# Fitting a helical minibinder to a uL30 ribosomal protein

How does a small protein grip a surface where greasy side chains sit among acids and bases? Covering hydrocarbon is usually favorable, but taking water away from a charge is costly unless a partner replaces it. That is the problem posed by this site on a uL30 family ribosomal protein from a Candidatus Aenigmatarchaeota archaeon.

Target sequence: MMIAVVRIRGSVGTRTDVEDALIQMGLKEQHSCVVVPQIPSYLGVLRKVKDYVTWGVVGEDVAKKLLVAKKLKHSDDKTNPYKGLVFHLAPPRKGFKNSIKTPYPRGELGDRKNTIGELIERMI

Starting binder, 77 residues: NNYTPKQRDGIEALKTFIIYLKLIVADPPKSERERRELRRELREILRETVEYARSNGVPENVIRRYVRRARRLIRQI

A model of the two together, with the target as the first chain:
Amino acid sequence: MMIAVVRIRGSVGTRTDVEDALIQMGLKEQHSCVVVPQIPSYLGVLRKVKDYVTWGVVGEDVAKKLLVAKKLKHSDDKTNPYKGLVFHLAPPRKGFKNSIKTPYPRGELGDRKNTIGELIERMI
Amino acid sequence: NNYTPKQRDGIEALKTFIIYLKLIVADPPKSERERRELRRELREILRETVEYARSNGVPENVIRRYVRRARRLIRQI
């Protein structure tokens, strides 16, 4: 199981330490998406930057849709086949349903659990 | 250095832990009790991250460098 991370807030007004962390994850721009391993170090970073991103656990189905939509291929010779891939998504069709300043479920930010795939499908 | 893709994945997990530690140092918990508890949890996460890197074939000298850096950052919390 992997984690898909979508950057919600852009760089304007972002603390330097948060911006550096997001850039190191490959999340340089608003609506960028990466897929990372489900291990404590990655989860720790996400919790510290939770006001700028949304994430959730994904299986192969969501990851394959990302690859197809962006015409990319993963590598099978890595423990993270999606390492180094950045998916530049569109704004979600029909917009965000909730506030982008509030955590899930009342808002869009942070750990959205198994609903991340539904968001990603509206942004492909 | 020419690391294999699996070794690079392990190194990236170590680098990501360093990022996490830097974010904590920049904005640590306010109470000493919470900081002490967090440092203990972080040492456990460090062990798990090292195990992940080791299982991916990351050389021990590389792991040692990241562990020293991580321990230095944890002391700052």
């Amino acid at each position: 199981m992997m984690i898909a991370v979508v950057r919600i807030r852009g760089s304007v007004g972002t603390r330097t330490d948060v911006e550096d962390a997001l850039i190191q994850m490959g999340l340089k721009e608003q609506h960028s998406c990466v897929v990372v391993p489900q291990i404590p170090s990655y989860l720790g970073v996400l919790r510290k930057v939770k006001d700028y991103v949304t994430w959730g656990v994904v299986g192969e189905d969501v990851a394959k849709k990302l690859l197809v939509a962006k015409k990319l291929k993963h590598s099978d010779d890595k423990t993270n086949p999606y390492k180094g891939l950045v998916f530049h998504l569109a704004p979600p069709r029909k917009g965000f349903k909730n506030s982008i300043k509030t955590p899930y479920p009342r808002g869009e930010l942070g750990d959205r659990k198994n609903t991340i795939g539904e968001l990603i499908e509206r942004m492909i | 250095n020419n690391y294999t893709p699996k070794q690079r994945d392990g190194i990236e997990a170590l680098k990501t832990f360093i990022i996490y530690l830097k974010l904590i140092v920049a904005d640590p918990p306010k109470s000493e009790r919470e900081r002490r508890e967090l440092r203990r949890e972080l040492r456990e996460i460090l062990r798990e991250t090292v195990e992940y890197a080791r299982s991916n074939g990351v050389p021990e000298n590389v792991i040692r460098r990241y562990v020293r850096r991580a321990r230095r950052l944890i002391r700052q919390i």

All structures and binding effects here are computed predictions, not measurements. Each variant applies script-chosen changes to the current lead, the best design so far.

## The first helix and its neighbors

Problem: Binder T16 rests against target S41 and Y42, binder I24 meets target K48, and binder L38 has no steady partner. What does T16I+I24V+L38E do to binding?

Solution: It improves predicted binding, and this variant becomes the current lead. I16 and V24 keep the same partners, E38 has none, and binder D9 settles against target N80. The contacts do not reveal which change helps.

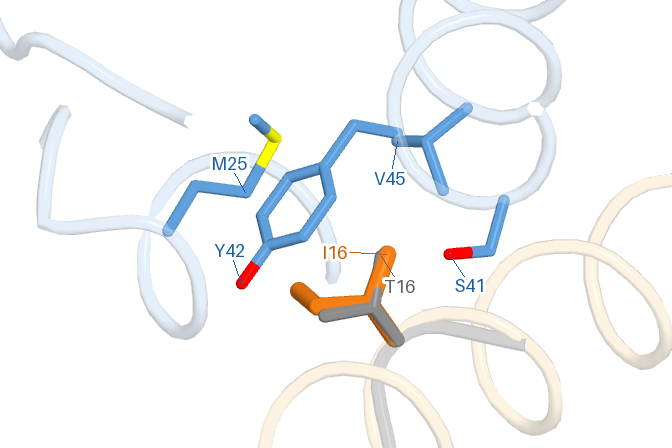
T16I, with the old side chain gray, the new one orange, and target M25, S41, Y42 and V45 blue. Throughout, dashed lines are the polar contacts of just the one model drawn; some don't hold up in repeat predictions, and the text doesn't count them.

Problem: Binder V24 leans on target K48, while binder E48 grazes target P40. What is the net effect of V24A+E48L?

Solution: Essentially none is predicted, so the lead stays. A24 hardly reaches K48, but L48 covers P40 and binder E38 forms a salt bridge with K48. Gains and losses may cancel.

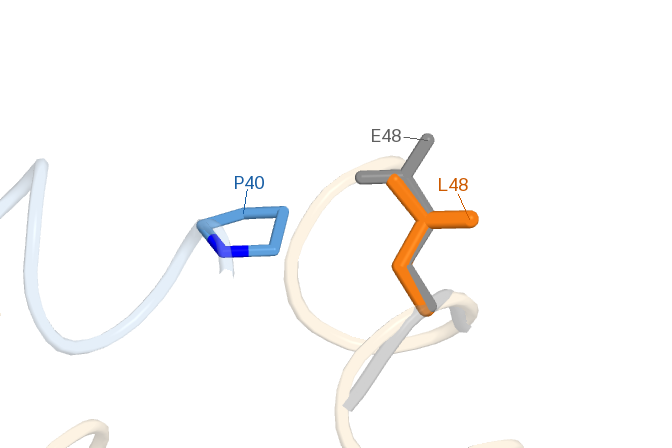
E48L beside target P40.

Problem: Binder D9 hydrogen-bonds to the backbone of target T79 and N80, and binder T49 skims target S41. Does D9N+T49P make binding better?

Solution: No, predicted binding is far worse. N9 bonds to target D77 instead, and the binder's second helix loses contacts with target I39, P40 and T79. Proline lacks the backbone hydrogen that a helix uses, so distortion is a plausible cause.

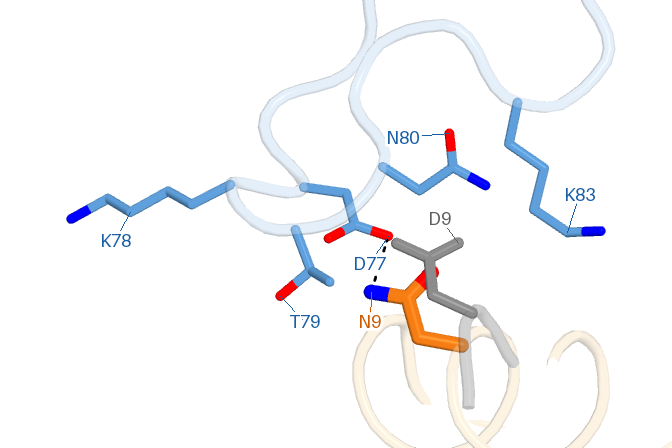
D9N among target D77, K78, T79, N80 and K83.

Problem: Binder D9 holds the target's T79 loop, A13 brushes target I39, S41 and Y42, and I16 lies against the latter two. Would D9N+A13V+I16V be a step backward?

Solution: It is modelled as standing still. N9 hydrogen-bonds to T79, V13 meets I39, and V16 adds target M25. Asparagine is tolerable here, which points toward the proline in the previous variant.

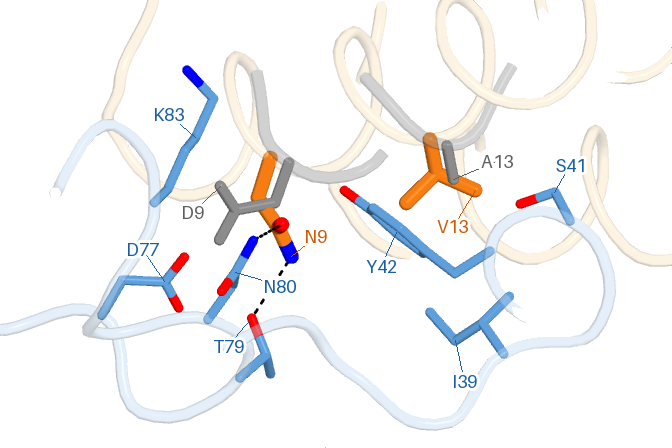
D9N and A13V with target I39, S41, Y42, T79 and N80.

Problem: Binder F17 contacts target S41, which binder T49 only grazes, and binder A26 touches target D17. Does F17Y+A26Y+T49Y cost us anything?

Solution: Yes, a great deal of predicted binding. Y49 hydrogen-bonds to the S41 backbone, Y17 nearly lets go of S41, and Y26 stays on D17. Binder D9 loses target N80, and binder V24 loses target K48. The added bulk may shift the binder, though no single tyrosine can be blamed.

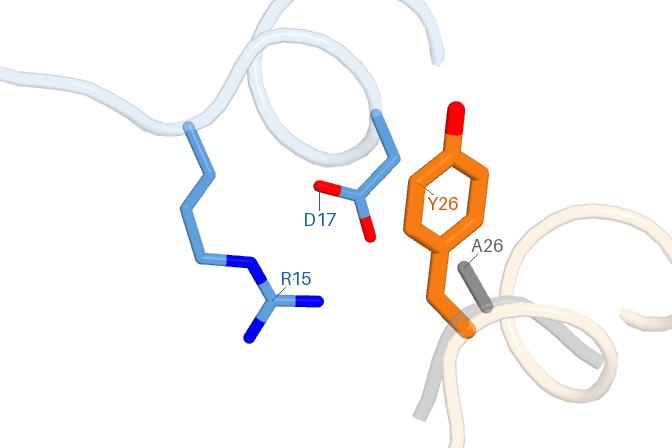
A26Y beside target R15 and D17.

## The target patch around A21 and V45

Problem: Binder L23 nestles among target D17, A21, V45 and K48, while binder D9 holds the target's T79 loop. How does binding respond to D9N+L23Q?

Solution: It is predicted to suffer badly, and the binder cannot be placed reliably, leaving no contacts to read. Since D9N has been tolerated, the likelier cause is glutamine's polar amide in a largely nonpolar spot.

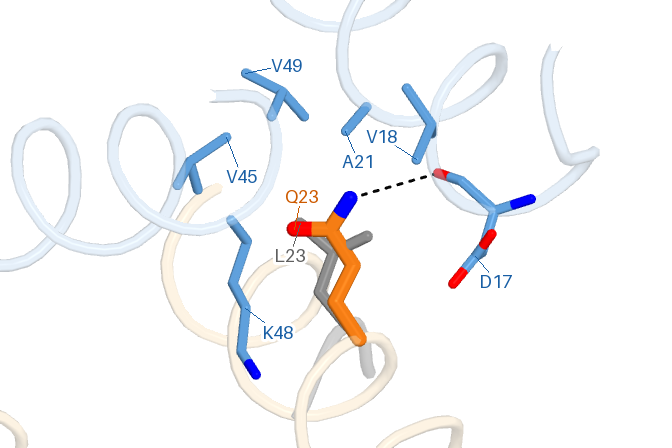
L23Q with target D17, V18, A21, V45, K48 and V49.

Problem: Binder L23 occupies that same patch. Binder D27, in a loop, pairs with target R15 and bonds through its backbone to target K48. What is the net effect of L23H+D27W?

Solution: A large predicted loss, again with no trustworthy bound arrangement. Histidine is a polar substitute for leucine, and tryptophan cannot form a salt bridge. Either or both could be responsible.

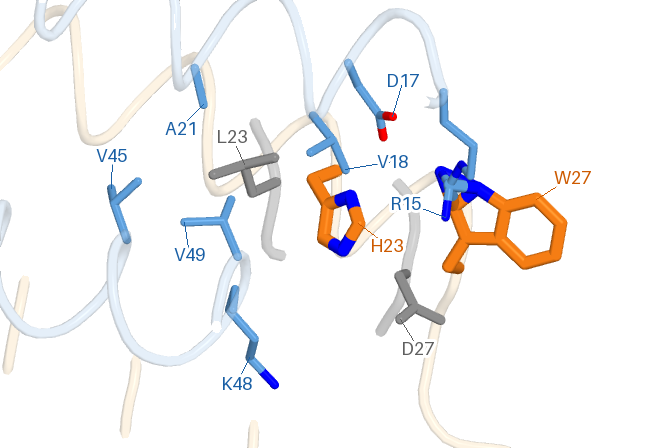
L23H and D27W with target R15, D17, A21, V45 and K48.

## Around target P40, S41 and Y42

Problem: Binder I16 covers target S41 and Y42, and binder F17 also leans on S41. Does I16N+F17S strengthen binding?

Solution: No, computed binding falls sharply. N16 keeps its neighbors and even hydrogen-bonds to Y42, while S17 scarcely reaches S41. The new bond probably cannot repay the loss of two adjacent hydrophobic side chains.

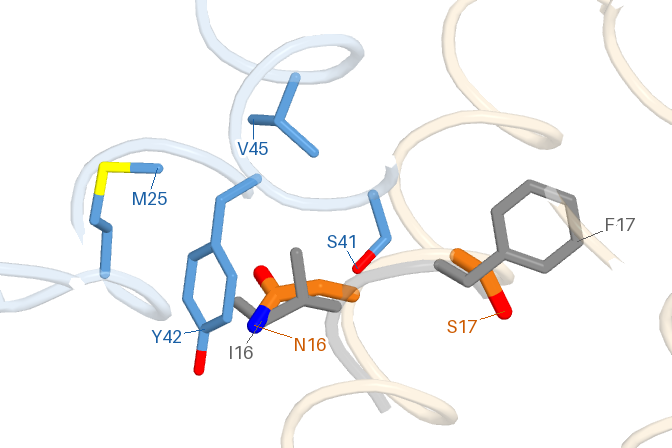
I16N and F17S facing target M25, S41, Y42 and V45.

Problem: Binder F17 touches target S41, while binder I45 rests on target P40 with E48 at its edge. Would F17V+I45T+E48M set the binder back?

Solution: No, predicted binding is about level. V17 largely releases S41, but T45 and M48 both contact P40. An aromatic ring at 17 seems dispensable, at least in this company.

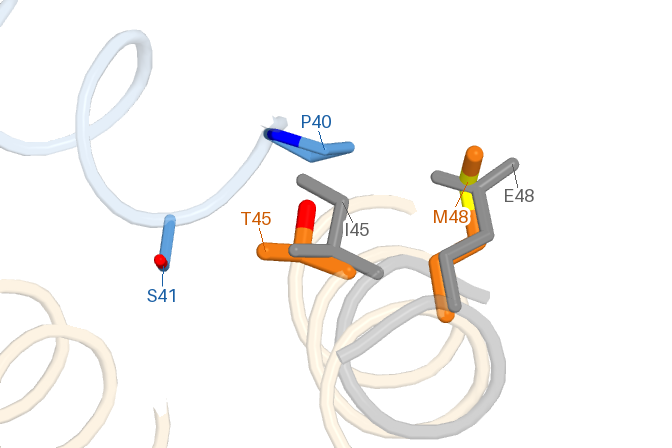
I45T and E48M beside target P40 and S41.

Problem: Binder Y20 lies across target G44, V45 and K48. Binder I16 covers target S41 and Y42, and I45 meets target P40. Is there a cost to I16H+Y20L+I45A?

Solution: Yes, a heavy predicted one. H16 keeps only Y42, L20 no longer reaches K48, and A45 leaves P40. Thinner contact in several places probably adds up, and the shares cannot be separated.

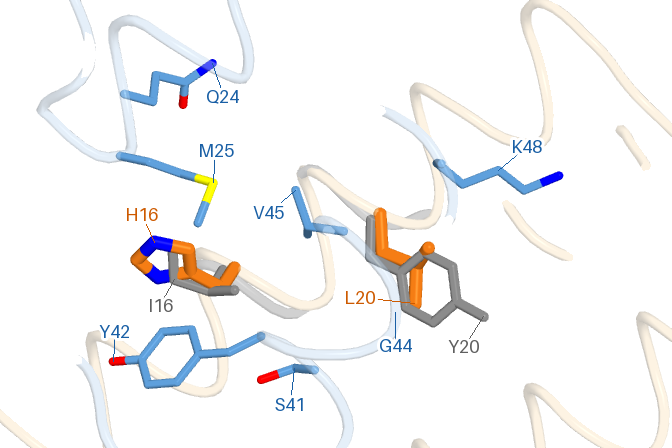
Y20L and I16H with target S41, Y42, G44, V45 and K48.

Problem: Binder A13 skims target I39, S41 and Y42, I45 sits on target P40, and Y52 spans target I39 and T79. What does A13G+I45H+Y52K do to binding?

Solution: Very little, as modelled. None of the new residues makes steady contact, although binder I16 gains target V45 and binder L23 gains target V49. The replaced side chains may be peripheral, or those gains may compensate.

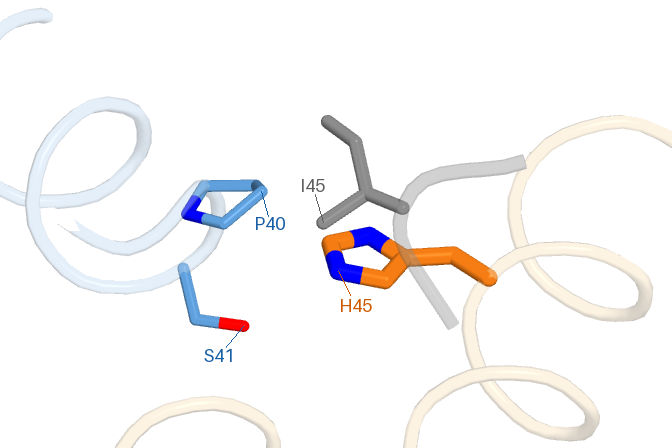
I45H near target P40 and S41.

## The target loop from D77 to K83

Problem: Binder P5 touches target K78, and binder Y52 lies between target I39 and T79. What is the net result of P5N+Y52I?

Solution: No clear change in predicted binding. N5 only brushes target D77, and I52 retains I39. Neither original ring appears essential.

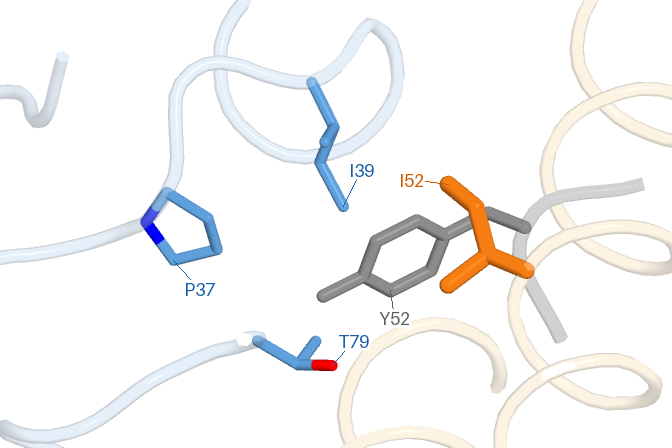
Y52I with target P37, I39 and T79.

Problem: Binder E12 lies against target K83, while binder L21 has no lasting target contact. Does E12D+L21A make binding better?

Solution: Yes, predicted binding goes up, and this variant becomes the current lead. D12 forms a salt bridge with K83, and binder E41 gains one with target R47. The shorter acid may position its charge better, but L21A could contribute indirectly.

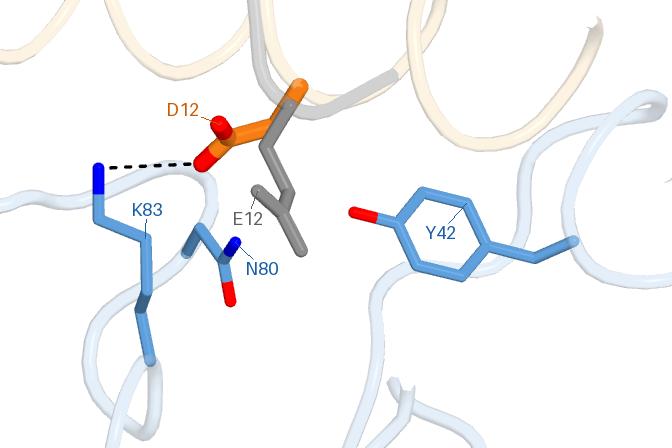
E12D beside target Y42, N80 and K83.

## Across the face, from target R15 to K83

Problem: Binder I16 covers target S41 and Y42, and binder D27 pairs with target R15. Would I16T+D27E be a step backward?

Solution: No, the prediction hardly moves, and the lead stays. T16 keeps both neighbors and E27 preserves the salt bridge. Threonine branches near the backbone, as isoleucine and valine do, so that shape may be what suits position 16. This also cautions against crediting T16I alone for the first gain.

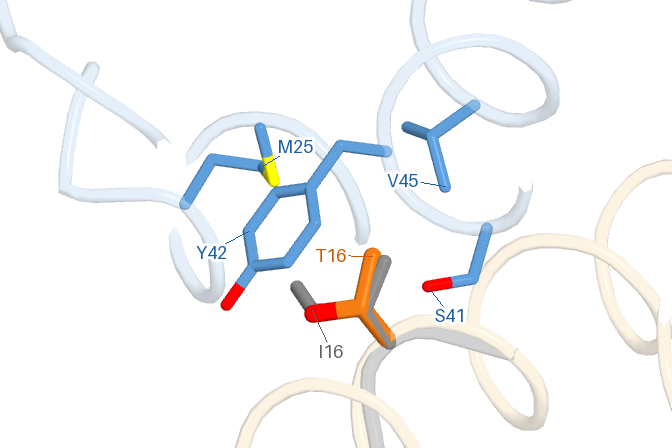
I16T facing target M25, S41, Y42 and V45.

Problem: Binder D9 bonds to target T79 and touches N80, close to the like charge of target D77. Binder L23 now contacts target D17, V18, A21, V45, K48 and V49. Does D9H+L23M cost anything?

Solution: Yes, predicted binding weakens. H9 bonds to D77 instead of T79, while M23 loses A21, V45 and V49. Unbranched methionine may fill the patch less snugly, though histidine could share the blame.

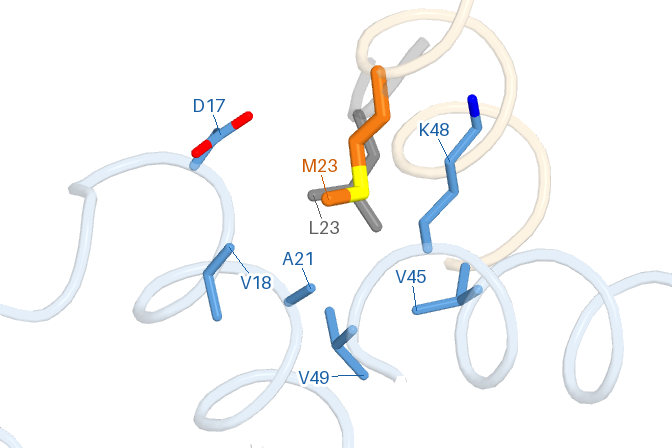
L23M among target D17, V18, A21, V45, K48 and V49.

Problem: Binder D12 makes its salt bridge with target K83, and binder I45 rests on target P40. How does D12Q+I45T affect binding?

Solution: No appreciable effect is predicted. Q12 gives up the bridge and just grazes target Y42, while T45 keeps P40. The bridge alone therefore seems an incomplete explanation for the gain from E12D+L21A.

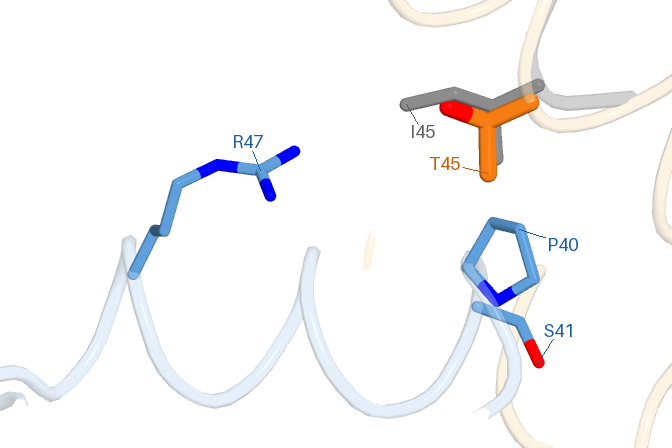
I45T near target P40, S41 and R47.

Problem: Binder D9 bonds to target T79, A26 touches target D17, and E41 pairs with target R47. What is the net effect of D9N+A26Y+E41V?

Solution: Computed binding comes out about even. N9 bonds to target D77 and T79, Y26 adds target R15, and V41 loses contact. Relief of repulsion near D77 may offset the missing salt bridge. With Y26 tolerated, positions 17 and 49 look likelier causes of the earlier triple-tyrosine loss.

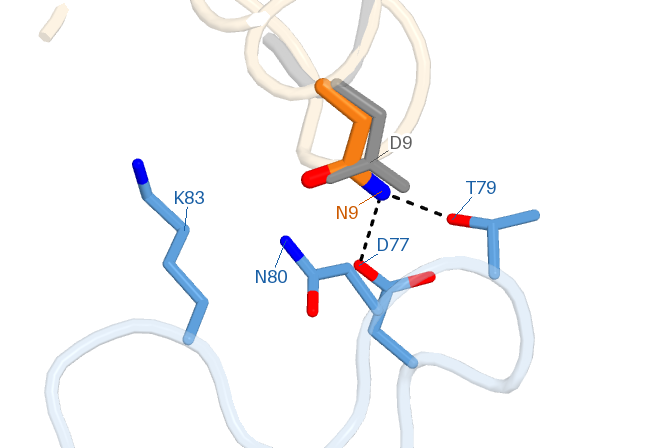
D9N with target D77, T79, N80 and K83.

Problem: Binder L23 fills the patch around target A21 and V45, and binder Y52 leans on target I39. Does L23E+Y52F improve binding?

Solution: No, it is expected to bind far worse. F52 keeps I39. E23 finds a salt bridge with target R15, but abandons target V18, V45 and V49 and sits near the negative target D17. Trading hydrophobic contact for a charge beside another acid is the probable cause.

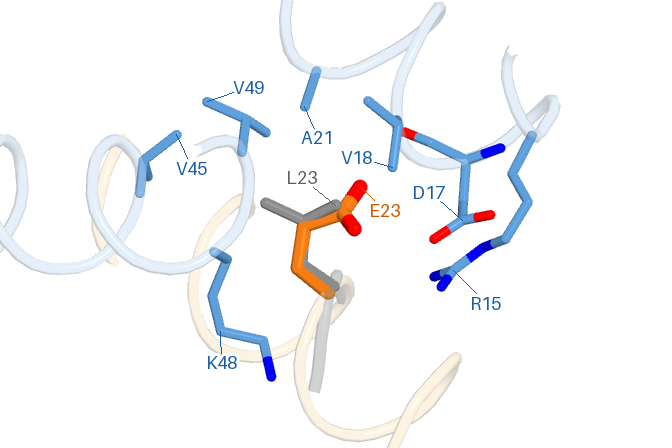
L23E with target R15, D17, V18, A21, V45, K48 and V49.

Problem: Binder R8 sits near the like-charged target K83, L23 occupies the hydrophobic patch, and Y52 touches target I39. Would R8K+L23M+Y52I be a step backward?

Solution: Yes, modelled binding worsens. K8 makes only glancing contact with K83, I52 keeps I39, and M23 loses target D17 and V45. Y52I has been tolerated before and both methionine variants decline, so L23M is the main suspect.

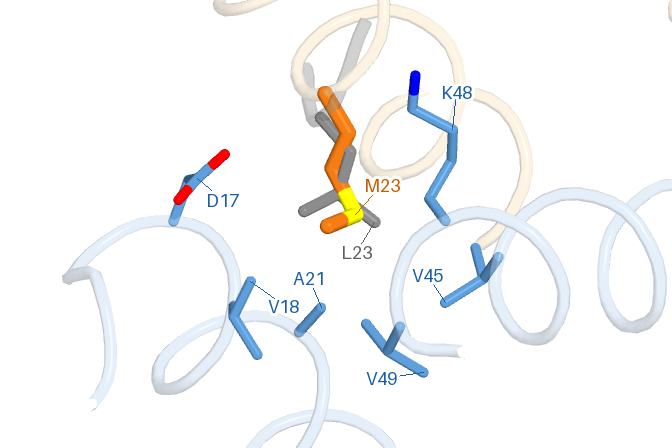
L23M against target D17, V18, A21, V45, K48 and V49.

## What this target wants from a binder

The best design carries T16I+I24V+L38E and E12D+L21A, and it is predicted to bind far better than the start, with a confidently modelled interface.

Final sequence: NNYTPKQRDGIDALKIFIIYAKLVVADPPKSERERREERRELREILRETVEYARSNGVPENVIRRYVRRARRLIRQI

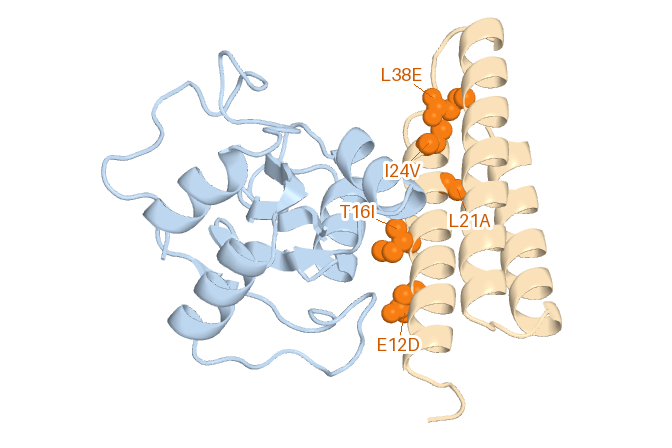
The final complex, with the target pale blue, the binder pale orange, and side chains that differ from the start as orange spheres.

The predictions favor a hydrophobic stripe along the binder's first helix. The clearest preference is leucine at 23, against target V18, A21, V45 and V49. Every variant replacing it fares worse, and far worse with glutamine, histidine or glutamate, although each includes other changes.

At binder position 16, over target S41 and Y42, branched isoleucine, valine and threonine all appear acceptable, with hydrophobic phenylalanine or valine at 17. Binder Y20, reaching target G44 and K48, seems worth keeping, though it is replaced only in combination. Binder I19 also belongs to the stripe but is never varied.

The edges look more forgiving. The best design offers D9 for hydrogen bonding to target T79, and the acids D12, D27 and E41 to target K83, R15 and R47, respectively. Yet neutral residues at 9, 12 and 41 can leave predicted binding intact, and binder positions 45, 48 and 52 accept varied chemistry.

The predictions argue against polar or charged residues at binder position 23, against making 16 and 17 polar together, against trimming 20 and 45 alongside histidine at 16, and, more tentatively, against proline or a bulky ring at 49.